# Refining a helical minibinder against translationally controlled tumor protein homolog

The starting design was a 67-residue minibinder that laid its second helix along the target, translationally controlled tumor protein homolog. All structures and binding effects described here were computed, and none was measured in an experiment.

Target sequence: MIIFKDLLTGDEMFTDSSKYKVVDGCLYEVECRHISRRHGDIQLDGANPSQEEADEATDDIVESGLDLVLNQRLIETGFSKNDYKVYLKGYTKALQDKWKEMEKSESEINEAKTKLTEAVKKVLPKLSDLQFFMGESSNPDGLIALLEYRQVDEKEVPIMMFFKHGLDEEKV

Starting binder sequence: SEEIERQIEALEEEYGRDLEEAIEEYERRRARAGSRRGRRRAARELRKEAVPIYIRFKARLFEILEQ

A model of the two together, with the target as the first chain:
Amino acid sequence: MIIFKDLLTGDEMFTDSSKYKVVDGCLYEVECRHISRRHGDIQLDGANPSQEEADEATDDIVESGLDLVLNQRLIETGFSKNDYKVYLKGYTKALQDKWKEMEKSESEINEAKTKLTEAVKKVLPKLSDLQFFMGESSNPDGLIALLEYRQVDEKEVPIMMFFKHGLDEEKV
Amino acid sequence: SEEIERQIEALEEEYGRDLEEAIEEYERRRARAGSRRGRRRAARELRKEAVPIYIRFKARLFEILEQ
């Protein structure tokens, strides 16, 4: 099993239990599935709510959304194009500092910078169509996952995108 | 310097006001919600609003410190 963790925060962003691919060596594209579950499928020790409590519990029992978001406890946030570009300036600097701390060679760092730039060029043109997610720690300085609903063979597929060079791969 | 410190203090006060406004709007949304689902939606909206406020504050702070 491979866990893909945010290099800056350590947040678990996705695992190889999801269908994913690498685009141009710079971007992970992770296919998500929409799920909807009733908490009634979860055994609650000794719980027998009243009718009125059941009505409120029904409002909170149904949990729905993308499997990646629910399983990894990703937290949706919002960005304008300008705010995202401001974020990227700080994020790319933090990544470069992290790569140096990891003692990557100058050649490796330059390649990572080039690949990160390529990934940014892929996502910037479609920012207005993307949703934004932080990792479980809620640290806005970390990697921001990007959600796109993409048409594939006449159906809409939710694709979560991650900068490859902002993740650490942990084999367990 | 005194100038830089004054700029940082003013920025921190602005950030605090912006965040307080977002929290007050959250509290209004929460108070109007009729359900736990509605209260959770209000919290989600606060998180979405607070991140851009932080990002702009951090960017302006870096600009002051690079003077």

Midway along that helix, binder V51 and I55 covered a largely nonpolar patch formed by target F79, V86, Y87, M134 and P140. Beside them, binder Y54 rested against target P140 and hydrogen-bonded to D141, while binder R47 touched target I75. Binder R36, K48, R56 and K58 formed salt bridges with target D60, E76, D83 and D141, respectively.

## R37P/K58L

With R37P/K58L, predicted affinity was lower, and the variant could not be placed reliably on the target. Binder R37 had touched target D59, and K58 had paired with target D141. Proline can disturb a helix and leucine cannot form a salt bridge, so either substitution could have been responsible.

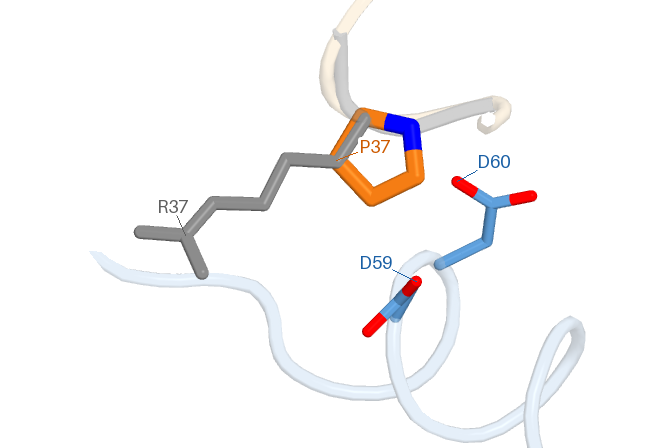
R37P near target D59 and D60, with the variant overlaid on the earlier pose, the old side chain gray, the new one orange and target residues blue. These views use one predicted model apiece and draw its polar contacts as dashes; the text follows the consensus of the predictions, so the two can differ.

## I55L/K58H

The modelled interface deteriorated with I55L/K58H, which also left the binding position uncertain. Leucine changed the shape of a side chain that had fitted against target F79, V86 and Y87, and histidine is a shorter, mostly neutral replacement for lysine. Both variants so far had removed the charge facing target D141, a possible shared cause.

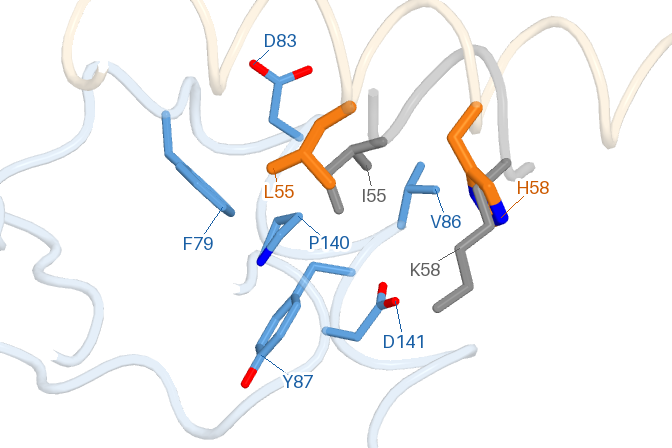
I55L/K58H with target F79, D83, V86, Y87, P140 and D141.

## K48Y/R56Q

K48Y/R56Q was predicted to boost binding and became the running best. Binder position 48 gave up its salt bridge to target E76, and the tyrosine lay against target T77 and G78. At binder position 56, a hydrogen bond replaced the salt bridge to target D83. A broad ring may suit the exposed backbone around a glycine, although the gain belonged to the pair.

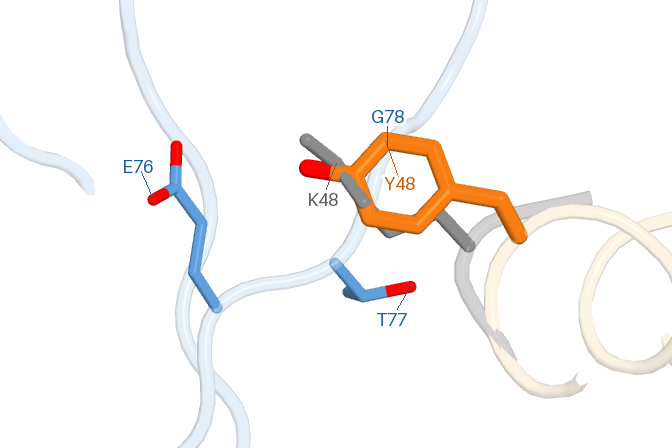
K48Y beside target E76, T77 and G78.

## I55W

I55W left predicted affinity about the same and was not kept. Tryptophan retained the contacts with target F79, V86 and Y87 and reached D83 and P140, while binder A59 and F62 met target V86. However, binder V51 lost target F79 and P140, and Q56 lost its hydrogen bond to target D83. The larger ring apparently gained contact at its neighbors' expense.

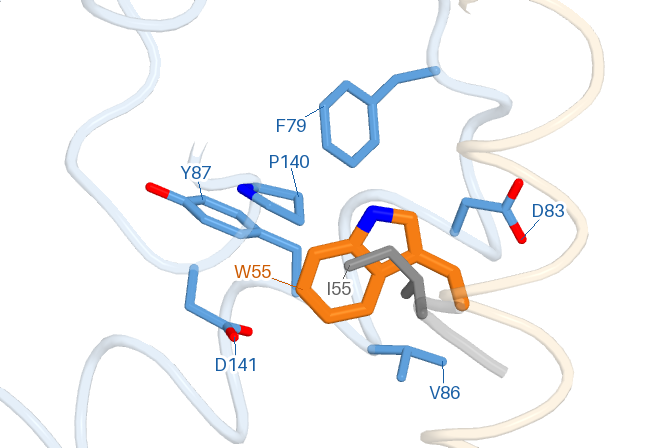
I55W among target F79, D83, V86, Y87, P140 and D141.

## R47S/Y54Q

The modelled interface was no better or worse with R47S/Y54Q, so the running best stood. Binder S47 lost target I75 but kept a hydrogen bond to the E76 backbone and added one to T77. Binder Q54 preserved tyrosine's hydrogen bond to target D141. The pose shifted, bringing binder R40 into a salt bridge with target E63 and separating binder V51 from target P140, changes that may have offset each other.

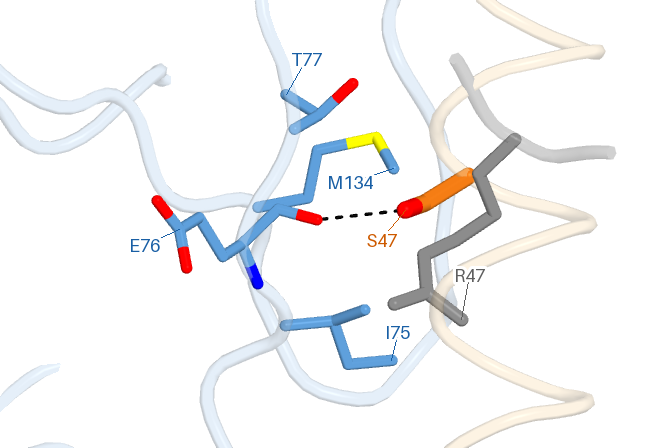
R47S near target I75, E76, T77 and M134.

## V51A

Predicted affinity was much higher with V51A, which was carried forward. Valine had touched target F79, M134 and P140, and alanine kept only M134 and P140. Meanwhile, the backbone of binder Y48 formed hydrogen bonds to target T77 and the G78 backbone, and binder P52 settled against G78. The branched valine had probably propped the helix away from this loop, so a smaller side chain could improve the fit of its neighbors.

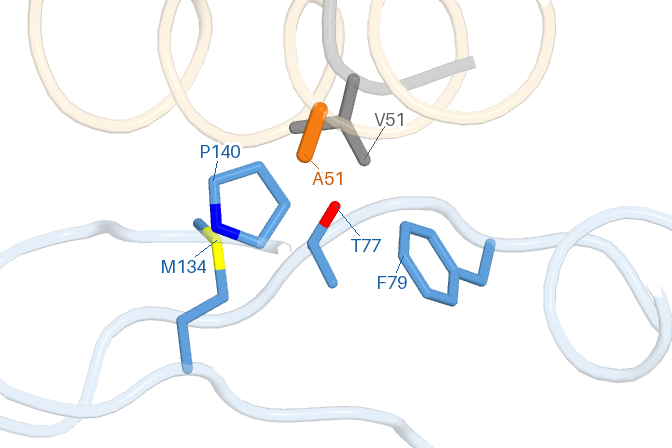
V51A facing target T77, F79, M134 and P140.

## E63D

E63D had no clear effect on predicted binding and was set aside. It shortened an acidic side chain late in the binder's second helix, where neither version engaged the target consistently.

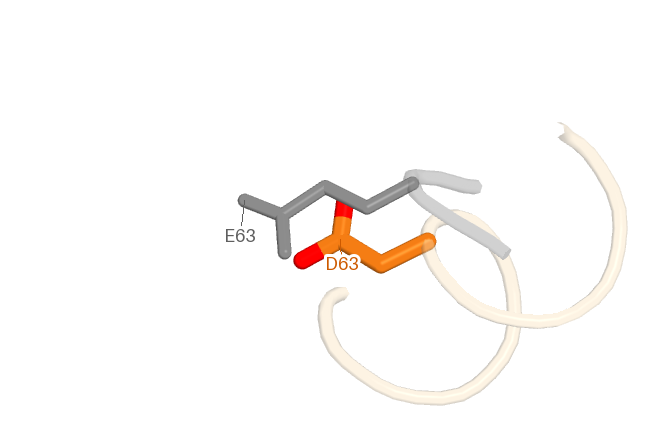
E63D, with no target residue near enough to show.

## A43E/E66D

Predicted affinity held steady with A43E/E66D, and neither substitution was retained. Both binder positions lacked lasting target contact before and after. Binder K58 lost its close packing with target D141, at no evident cost.

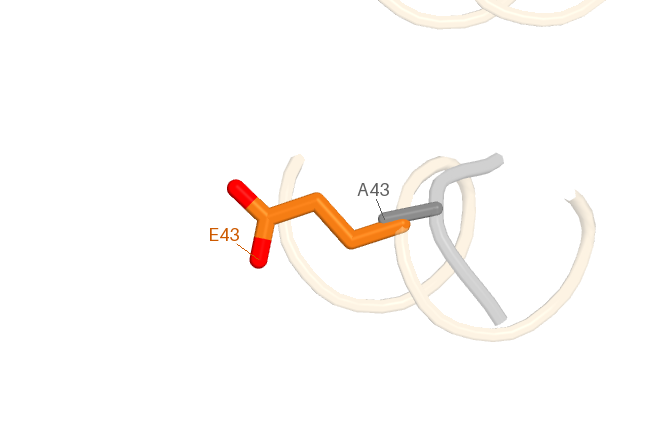
A43E, with no target residue in drawing range.

## E5A

E5A made little difference to the modelled interface and was dropped. It removed a charge from the binder's first helix, away from the target. Elsewhere, binder R47 gained contact with target S138, while K58 fitted less closely against target D141.

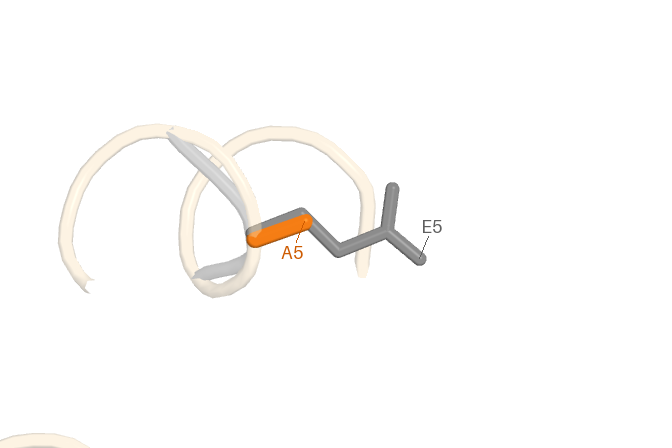
E5A, with the earlier binder overlaid on the new pose and no target residue close enough to draw.

## A51I/Q56H

A51I/Q56H was predicted to diminish binding sharply. Binder I51 touched target F79, as valine had. The backbone hydrogen bonds from binder Y48 to target T77 and G78 disappeared, along with the contact between binder P52 and G78. This reversal of the V51A contacts suggested that a branched side chain again obstructed the loop. Binder H56 may also have contributed, since it kept the hydrogen bond to target D83 and touched V86 but lost one that glutamine had by then made to N82.

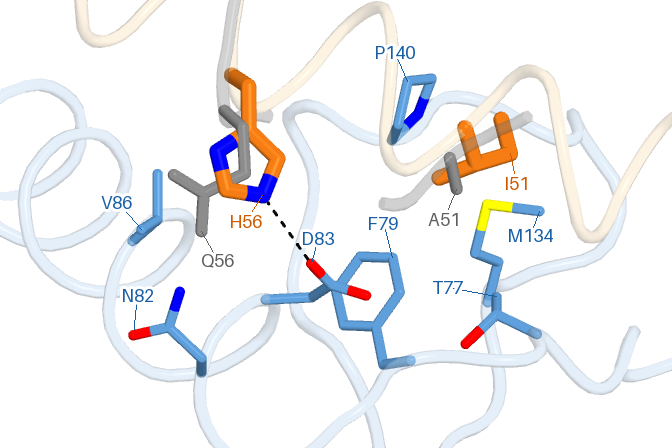
A51I/Q56H with target T77, F79, N82, D83, V86, M134 and P140.

## D18E

With D18E, predicted affinity was essentially unchanged, and the running best stayed. This conservative substitution in the binder's first helix made no regular target contact. A hydrogen bond appeared between binder R47 and target S138 without evident benefit.

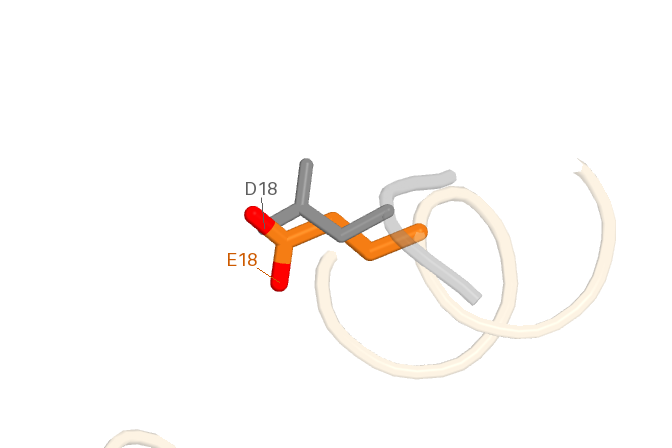
D18E, with no target residue nearby to show.

## A51P/A59S

A51P/A59S neither boosted nor diminished predicted binding and was not adopted. Binder P51 kept target M134 and P140 and added T77, to which the backbone of binder R47 now hydrogen-bonded. Binder S59 leaned against target V86, which alanine had only grazed. Proline's compact ring thus seemed to fit without reaching target F79.

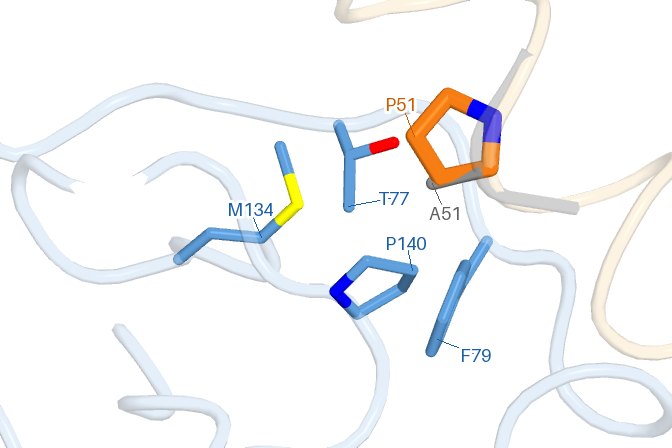
A51P near target T77, F79, M134 and P140.

## S35D/R47H

The modelled interface stayed comparable with S35D/R47H, leaving the running best in place. In the binder's loop, S35 had hydrogen-bonded to target D59, whereas aspartate put a negative charge near target D60. Binder H47 kept target I75 and added S138. Any repulsion was evidently mild or compensated.

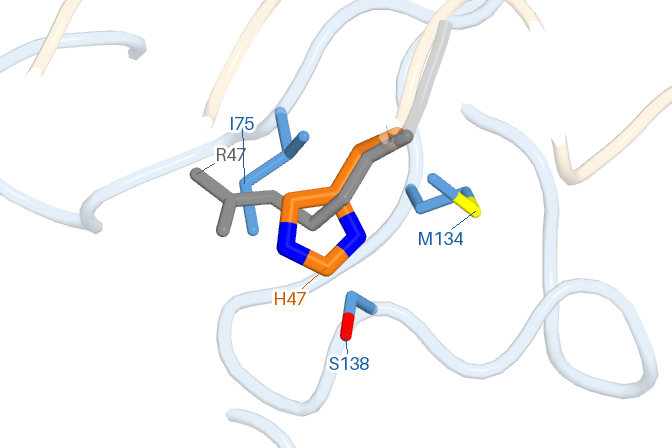
R47H beside target I75, M134 and S138.

## R44K

R44K produced no appreciable change in predicted affinity and was not kept. It preserved the positive charge at a binder position without persistent target contact. Binder R47 gained a hydrogen bond to target S138, and K58 lost some contact with target D141.

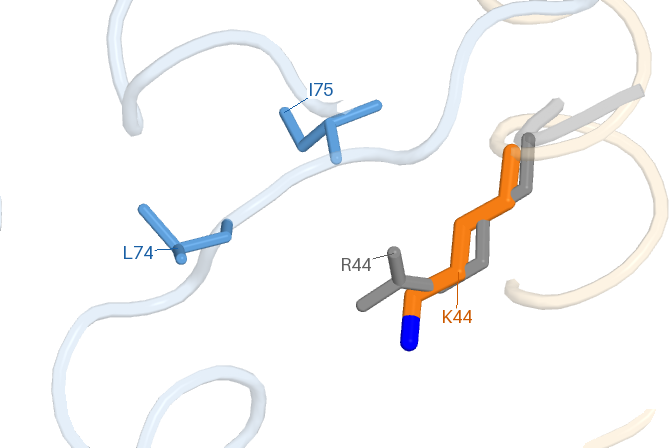
R44K near target L74 and I75.

## A51P/A59G

The modelled interface improved with A51P/A59G, making it the running best. Binder P51 again met target T77, M134 and P140, and the R47 backbone again bonded to T77. Binder I55 additionally reached target D83, while G59 only brushed V86. Since A51P/A59S had brought no gain, glycine seemed preferable to serine alongside P51. It may have left more room near target V86, but the contacts did not settle the reason.

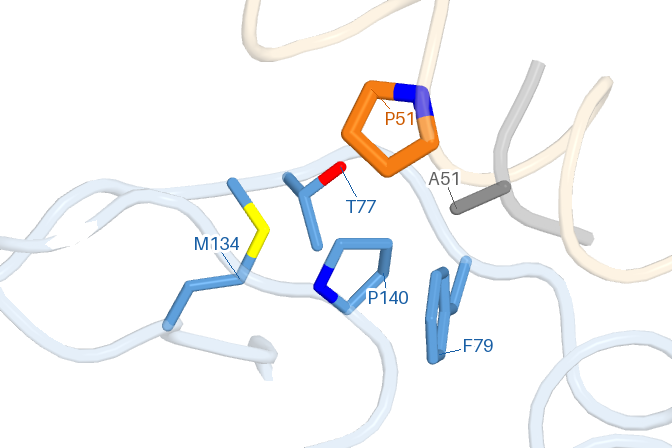
A51P with target T77, F79, M134 and P140.

## S35G/R47W

Predicted affinity was far lower with S35G/R47W. Binder G35 lost most of serine's contact with target E56. Binder W47 left target I75 for M134 and P140, and hydrogen bonds to the G78 and S138 backbones replaced the one to T77. As the pose shifted, binder P51 and I55 lost target P140, and Q56 lost target N82. Serine and histidine had been tolerated at position 47, so the bulky tryptophan plausibly displaced the central contacts, though added loop flexibility from glycine could not be excluded.

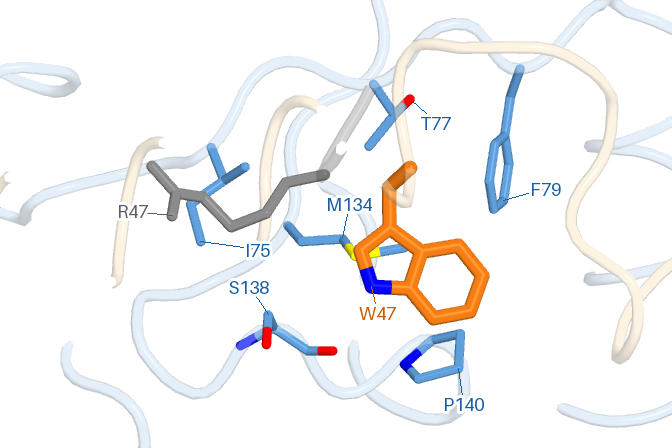
R47W among target I75, T77, F79, M134, S138 and P140.

## R44K/Y48F

R44K/Y48F left predicted binding about level and was not carried forward. Binder K44 remained without a stable partner. Binder F48 reproduced tyrosine's contacts with target E76, T77 and G78, including the backbone hydrogen bonds, suggesting that the hydroxyl was dispensable.

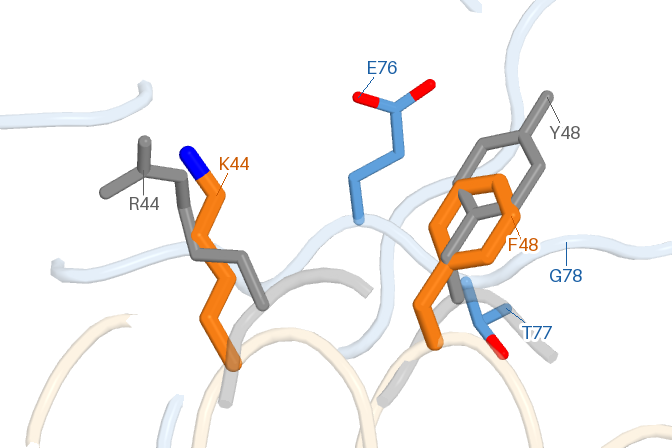
R44K/Y48F with target E76, T77 and G78.

## The final design

The best design combined K48Y, V51P, R56Q and A59G, with position 51 reached by way of alanine. Its predicted affinity was much higher than that of the start, and its interface was modelled with confidence.

Final binder sequence: SEEIERQIEALEEEYGRDLEEAIEEYERRRARAGSRRGRRRAARELRYEAPPIYIQFKGRLFEILEQ

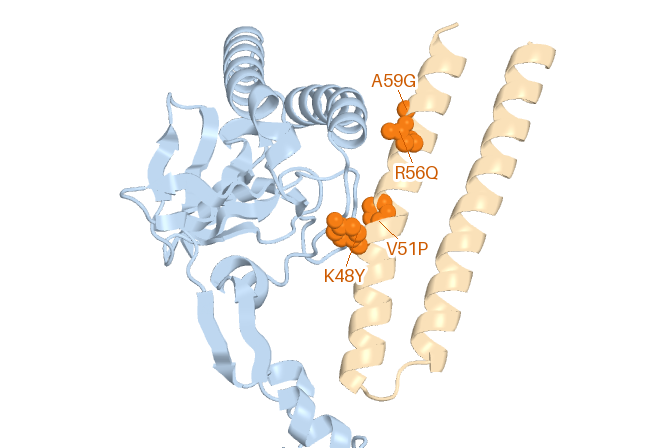
The final complex, with the target pale blue, the binder pale orange and side chains that differ from the start as orange spheres.

## What this target wants from a binder

The predictions favored a helix seated closely against target T77 and G78, with an aromatic ring at binder position 48 and a compact alanine or proline at 51, facing target M134 and P140. Binder I55 covered the nonpolar patch around target F79, V86 and Y87, where tryptophan offered no advantage. Glycine at binder position 59 was favored in combination with P51.

Polar contacts framed this center. The favored design used Q56 to hydrogen-bond with target N82 and D83, and Y54 and K58 to engage target D141. Binder R39 and R40 paired with target E56 and D60, though neither was varied.

The predictions argued most clearly against branched side chains at binder position 51. On the weaker evidence of paired substitutions, they also disfavored tryptophan at 47, proline at 37 and loss of the positive charge at 58. Substitutions at positions without steady target contact brought no predicted gain.